Researcher: The starting design is a nanobody against a Bacillota methionyl-tRNA formyltransferase.

Target: MRVIFMGTTPFSVVILQQLLDDGHEVVAVVTQPDRPFGRKRILKASPVKELALERGIDVLQPERIRDSVEDVLSYKPDLIMTCAYGQLVPRKILEAPKYLALNVHASLLPKYRGGAPMHWSIIKGEKETGVTLMRMDVGMDSGGMLSSRTVQIEDEDMMSDVEAKLMEVSKSLIHTDLPLYLDGKLDFVEQDPDQVTFAYTISREDEYIDFSRNVVDVYNHIRGLIS

Nanobody: QVKLQESGGGLVQPGGSLRLSCASSVPISIFNLLGWYRQAPGKQRELVAGIFRRGNTVYADSVKGRFTISRDDAKNTVFLQMNSLTTEDTAVYYCNAFKMTRYSSPAYWGQGTQVTVSS

Here is the predicted structure of the unmutated complex.
Amino acid sequence: MRVIFMGTTPFSVVILQQLLDDGHEVVAVVTQPDRPFGRKRILKASPVKELALERGIDVLQPERIRDSVEDVLSYKPDLIMTCAYGQLVPRKILEAPKYLALNVHASLLPKYRGGAPMHWSIIKGEKETGVTLMRMDVGMDSGGMLSSRTVQIEDEDMMSDVEAKLMEVSKSLIHTDLPLYLDGKLDFVEQDPDQVTFAYTISREDEYIDFSRNVVDVYNHIRGLIS
Amino acid sequence: QVKLQESGGGLVQPGGSLRLSCASSVPISIFNLLGWYRQAPGKQRELVAGIFRRGNTVYADSVKGRFTISRDDAKNTVFLQMNSLTTEDTAVYYCNAFKMTRYSSPAYWGQGTQVTVSS
């Protein structure tokens, strides 16, 4: 079975590594182009590109994935797995594989659709969060859900603590639940629209802390922004 | 009653350094977050630096690499080492301590200390 993986971040690398450790044939990775990094602004490869090169896996880095549909599909994927890729993937790509396109989203969907679910879960004072294995759709994080794993957000957890917990449980999500999906033992469940909430990318305005607010909310705002 | 007292403010030339101190009337180990905030005339109070009970630190982008927050639990004191000061750092600096509790989760503020950076 031929898999394409799409992802850019250190969180994405955990998913790719688990696919490889489980013996899935990853025929290509798609990641964001190299970006300036650090004070010298030297171009740096994404963590996903670094792992792919180490393992001899072909790398695609389109500026706009919508312009590379034929390149992606030339790999003839049976499954597309995505995690924190950072571009909207065209429907033609999402629907081409036999097993469709899946995504690992860092929230307990339908809550916290969007680009910053880990930050917002902490800022909003949630006592738990998790990862959801779900169908990629053209809407933002709106596809059917297959399964999830829950972690606790402790009172002193920072962003990095929550991210580490989510990385750890994502391993079992992929190791156990992906084979169940491929064997036809998991079905998509539609997200309840009445339960949807959003976790938009953190803006400059979101980084402002209003100290007239409830002190618990202030505390959660600060610890949710710490990297 | 928790009382916080800042000291170490003053007048300094651009490029200079100051060290602020904040003495607490109670053990600082009881606070989840200790921090320094500042307010320039006509501007909103902003976070400068914070230090958690666990030792993790947070800094505003404008001071990162120049300012260092630290704590001495034996002395019940929080420090802010300010290096490479510019006129943009002129403000009243406030010490803040936050304790998470089930009901009130209070935050305590010092009265502030003036830092003035001018040539």

How does it sit?

Modeller: All structures and binding outcomes here are computed, not measured. Numbering runs sequentially along each chain. In the binder's CDR1, N32 touches target Y219 and L33 touches target I222. In CDR2, F52 covers a largely hydrophobic patch, while R53 and R54 form salt bridges with target E156 and D161, respectively. CDR3 lies against target D155, V215 and Y219, and framework Y37 meets target F211.

Researcher: Take L to N at position 33 and S to A at position 105. The leucine touches target I222, the serine V215. Is this a better binder?

Modeller: No, it is predicted to be poorer, with no reliable placement. Losing a hydrophobic contact may matter, but the replacements aren't separated. The start remains the working design.

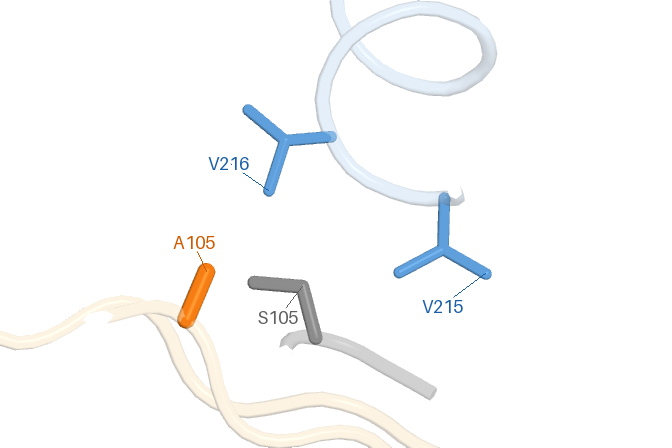
S to A at position 105 near target V215 and V216, with the old side chain gray, the new orange and target residues blue. Dashes in these pictures mark polar contacts in a single prediction; the discussion ignores those that don't recur across predictions.

Researcher: M to L at position 100 and S to M at position 105, where methionine touches target D155 and Y219, and serine V215: keep, cut or indifferent?

Modeller: Indifferent; predicted binding is flat, so neither is adopted. M105 adds target V216 and Y219, but L100 leaves Y219 and binder R54 loses its hydrogen bond to target E156's backbone. Gains and losses may cancel.

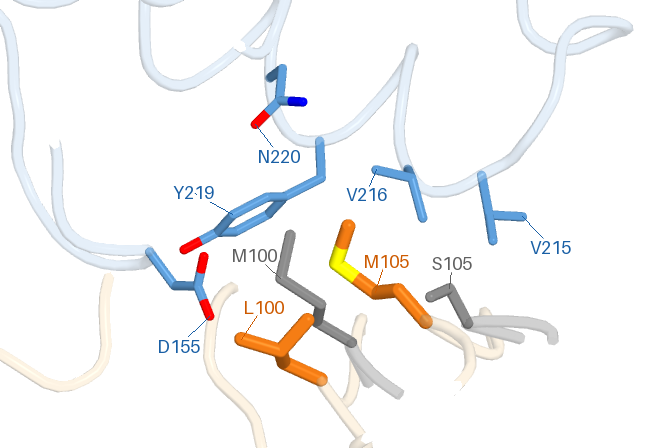
M to L at position 100 and S to M at position 105, near target D155, V215, V216 and Y219.

Researcher: From those same contacts, what do M to R at position 100 and S to E at position 105 do?

Modeller: They impair predicted binding, leaving the pose uncertain. Glutamate may be ill suited beside the target's nonpolar V215.

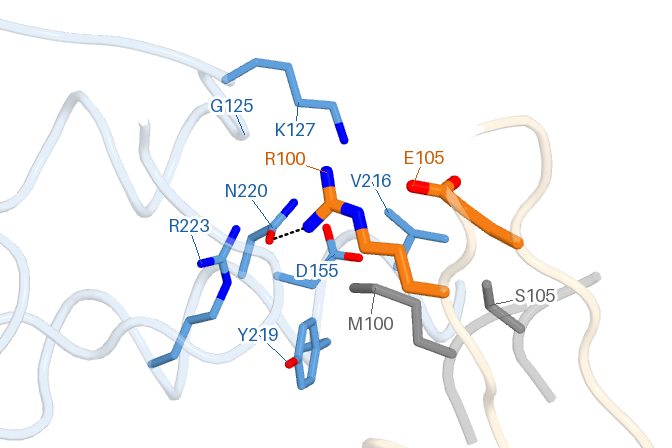
M to R at position 100 and S to E at position 105, near target D155, V216 and Y219.

Researcher: Do F to Y at position 52 and A to V at position 107 favour binding? The phenylalanine contacts target M158, Y219, I222, R223 and I226; the alanine grazes V215.

Modeller: They disfavour it in the prediction, and no dependable pose emerges. Burying a hydroxyl could be costly, though the valine may contribute.

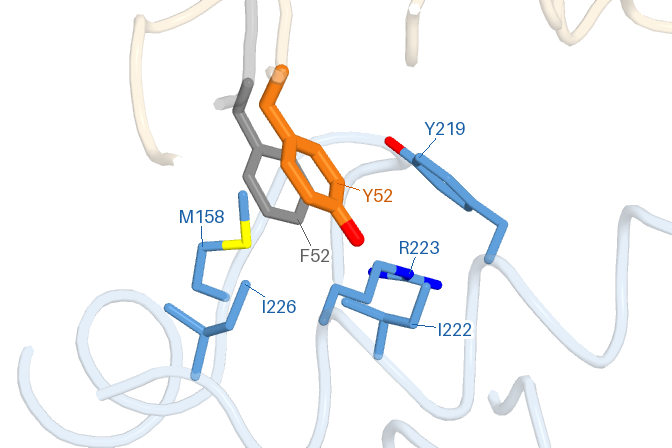
F to Y at position 52, near target M158, Y219 and I222.

Researcher: Consider R to G at position 54 and N to D at position 56. The arginine bonds to target E156 and D161; the asparagine touches M158. Does this outperform the working design?

Modeller: No, it is predicted to underperform, without a clear pose. Removing a salt bridge and adding negative charge beside an acidic patch probably hurts.

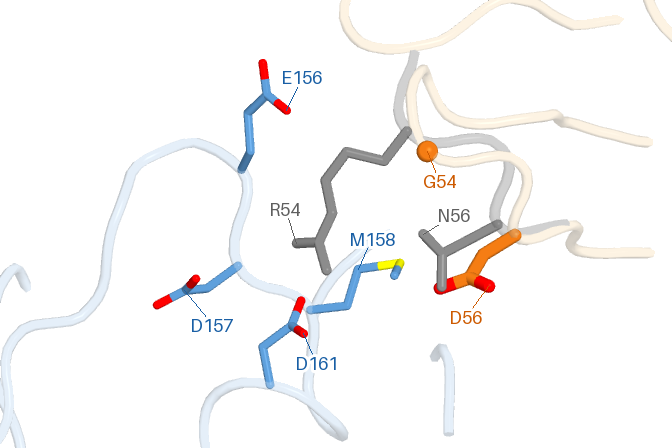
R to G at position 54 and N to D at position 56, near target E156, M158 and D161.

Researcher: True or false: F to M at position 52, on the hydrophobic patch, with M to R at position 100, against target D155 and Y219, would bind better.

Modeller: False, the prediction is a tie, so the working design stays. M52 retains only target M158 and Y219, and binder R54 gains M158. R100 forms a salt bridge with target D155, perhaps offset by repulsion from nearby K127 and R223.

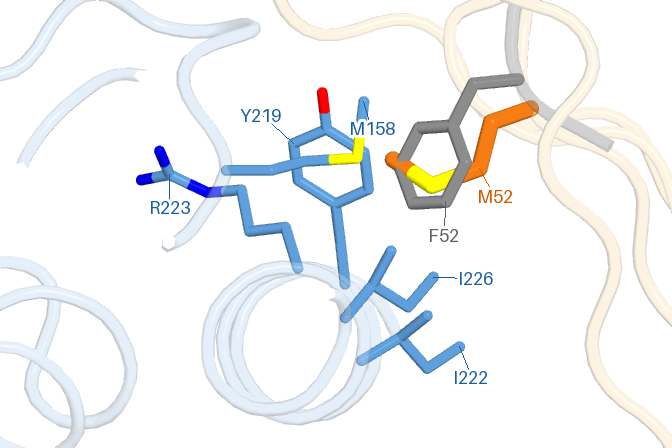
F to M at position 52, near target M158, Y219 and I222.

Researcher: Is the binder better with L to P at position 33 and M to L at position 100? The originals touch target I222, and D155 and Y219, respectively.

Modeller: No, it is expected to be poorer, and its placement is unresolved. L100 appeared in a neutral variant, so I suspect proline, which can distort the backbone.

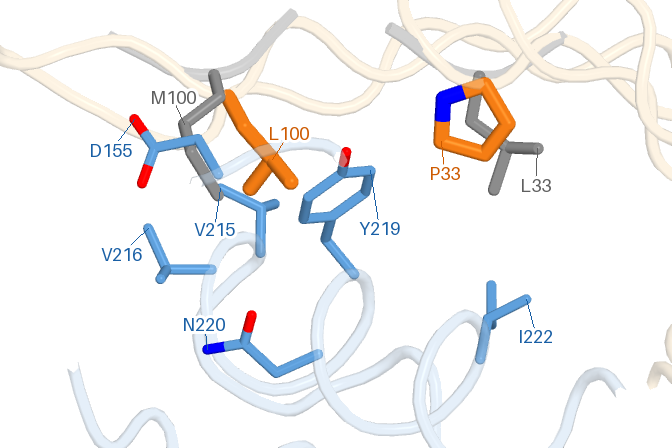
L to P at position 33 and M to L at position 100, overlaid on the earlier design's pose near target D155, Y219 and I222.

Researcher: Your call on F to L at position 52, on the hydrophobic patch, and A to S at position 107, grazing target V215?

Modeller: Keep; predicted binding improves, and both enter the working design. L52 touches target M158 and Y219, S107 still grazes V215, and binder V58 gains target I222. The smaller leucine may let its neighbours settle closer, though neither replacement is isolated.

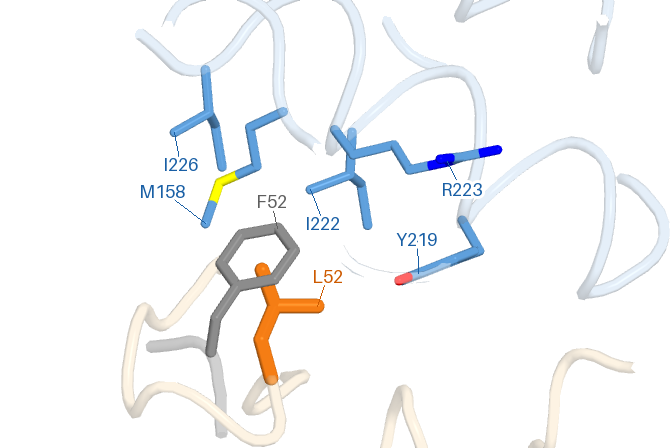
F to L at position 52, near target M158, Y219 and I222.

Researcher: What about L to F at position 33, now just brushing target Y219, and M to S at position 100, against D155 and Y219?

Modeller: They impair predicted binding severely, with no trustworthy pose. Phenylalanine may crowd the interface while serine gives up methionine's packing.

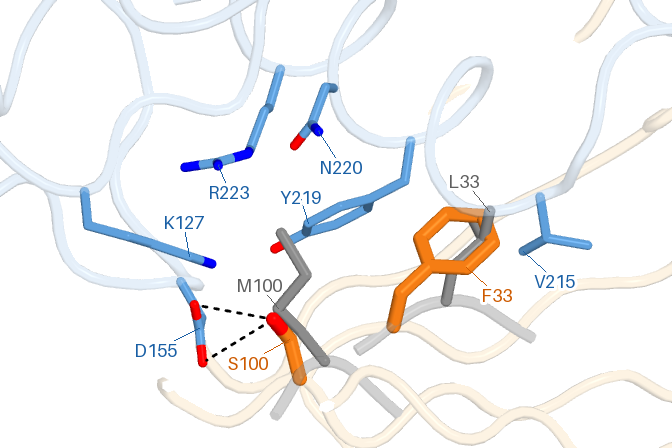
L to F at position 33 and M to S at position 100, near target D155, V215 and Y219.

Researcher: Do T to Q at position 101 and S to D at position 104 favour binding? Neither CDR3 residue contacts the target consistently.

Modeller: They favour predicted binding, and both carry forward. The new residues make no lasting contact either, so contacts don't explain the gain.

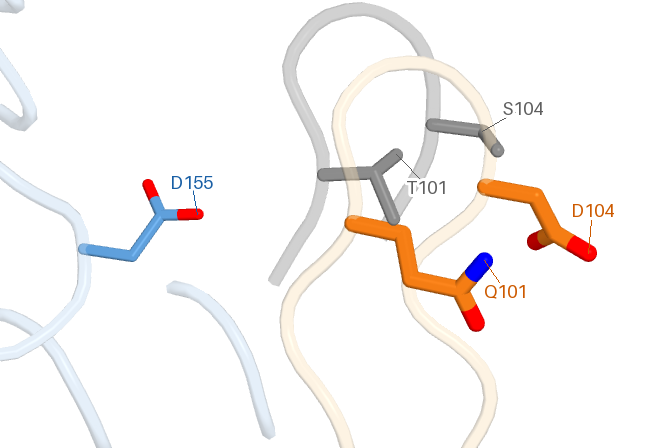
T to Q at position 101 and S to D at position 104, with target D155.

Researcher: Does N to L at position 32, against target Y219, with S to W at position 107, grazing V215, outperform the working design?

Modeller: No, it underperforms in the prediction. L32 adds target E156 and W107 rests on target V215 and V218, but binder R53 stops packing against E156. Disturbing that arginine may outweigh the added contacts, although this alone is a doubtful explanation.

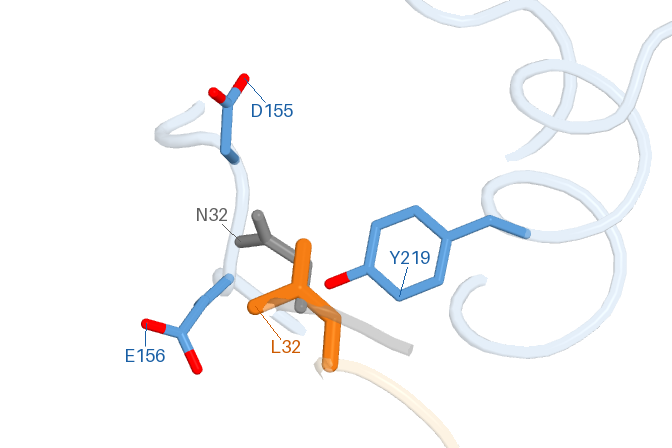
N to L at position 32, near target D155, E156 and Y219.

Researcher: True or false: M to E at position 100, against target D155 and Y219, with S to K at position 107, grazing V215, would do better.

Modeller: False, predicted binding is far worse. E100 loses steady contact, plausibly repelled by target D155. K107 touches target V215, binder Q101 reaches D155, and binder Y103 meets target N214 and V216, apparently without compensating.

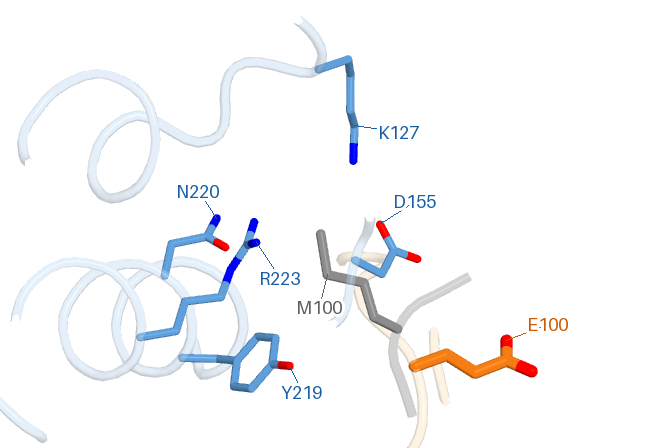
M to E at position 100, near target K127, D155 and Y219.

Researcher: Does N to F at position 32 alone, against target Y219, make a better binder?

Modeller: No, they're predicted to be on par, so N32 stays. F32 adds target D155 and E156, while binder R53 loses its packing on E156, possibly an even trade.

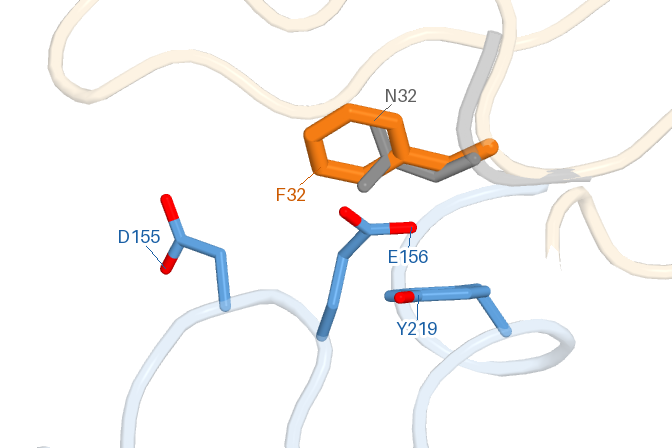
N to F at position 32, near target D155, E156 and Y219.

Researcher: F to L at position 98, which touches target V215, V216 and Y219: keep, cut or indifferent?

Modeller: Keep; computed binding improves, and L98 joins the working design. It holds the same contacts, while binder M100 gains target V216. Leucine probably fits more comfortably against this helix.

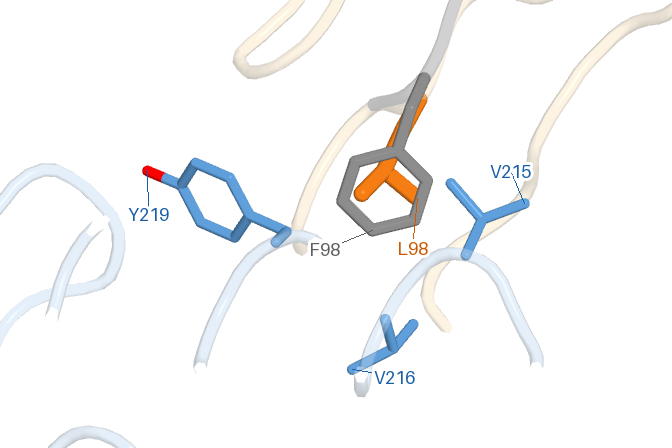
F to L at position 98, near target V215, V216 and Y219.

Researcher: And R to Y at position 54 with S to T at position 105? The arginine now pairs with target E156 and D161 and touches M158; the serine brushes V216.

Modeller: They greatly impair predicted binding. T105 rests against target V216, but Y54 only skims E156, and binder N56 loses target M158. The lost salt bridges and backbone hydrogen bond are the likeliest cause.

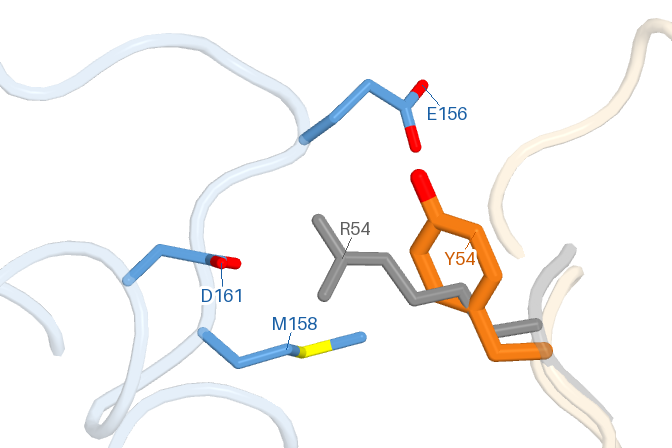
R to Y at position 54, near target E156, M158 and D161.

Researcher: Do N to S at position 32 and Q to P at position 101 favour binding? The asparagine hydrogen-bonds to target E156 and touches Y219; the glutamine grazes K127 and D155.

Modeller: They disfavour modelled binding. S32 preserves both contacts, P101 meets target D155 and Y219, and binder Y103 gains target N214, V216 and D217. However, binder L33, R53 and M100 lose packing on target I222, E156 and D155, respectively. Proline may reshape CDR3 at their expense.

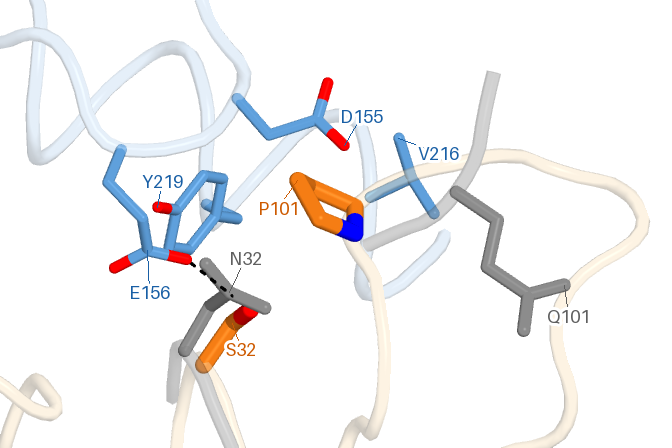
N to S at position 32 and Q to P at position 101, near target D155, E156 and Y219.

Researcher: Does I to T at position 30, which has no stable target contact, outperform the working design?

Modeller: No, they are predicted to perform alike, so I30 stays. Threonine makes no steady contact either, probably lying outside the interface.

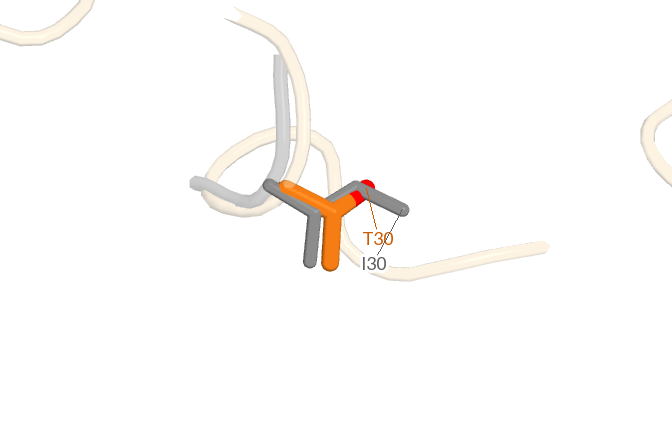
I to T at position 30, with no target residue close enough to show.

Researcher: Which design is best overall?

Modeller: The one carrying L52, L98, Q101, D104 and S107: QVKLQESGGGLVQPGGSLRLSCASSVPISIFNLLGWYRQAPGKQRELVAGILRRGNTVYADSVKGRFTISRDDAKNTVFLQMNSLTTEDTAVYYCNALKMQRYDSPSYWGQGTQVTVSS

It is predicted to bind far better than the start, with moderate confidence in its interface.

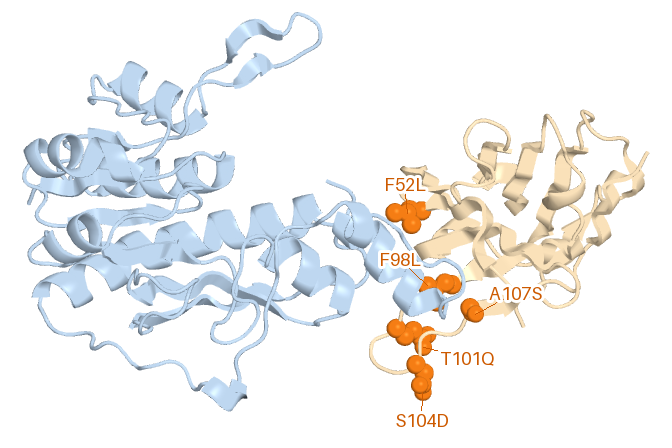
The final complex, with the target pale blue, the binder pale orange and side chains that differ from the start as orange spheres.

Researcher: What does this target want from a binder?

Modeller: The predictions favour medium-sized hydrophobic side chains, binder L33, L52, L98 and M100, over target M158, V215, V216, Y219 and I222. Leucine is preferred to phenylalanine at position 98, and possibly at 52. Beside that surface, target E156 and D161 suit positive partners, binder R53 and R54, with N32 adding a hydrogen bond. Binder Q44, L47, V58 and A60 cover target F211 and S212.

The predictions argue against replacing R54 or L33, or putting glutamate or serine at position 100, though all those warnings come from paired replacements. Extra contacts are not expected to help when they displace existing ones.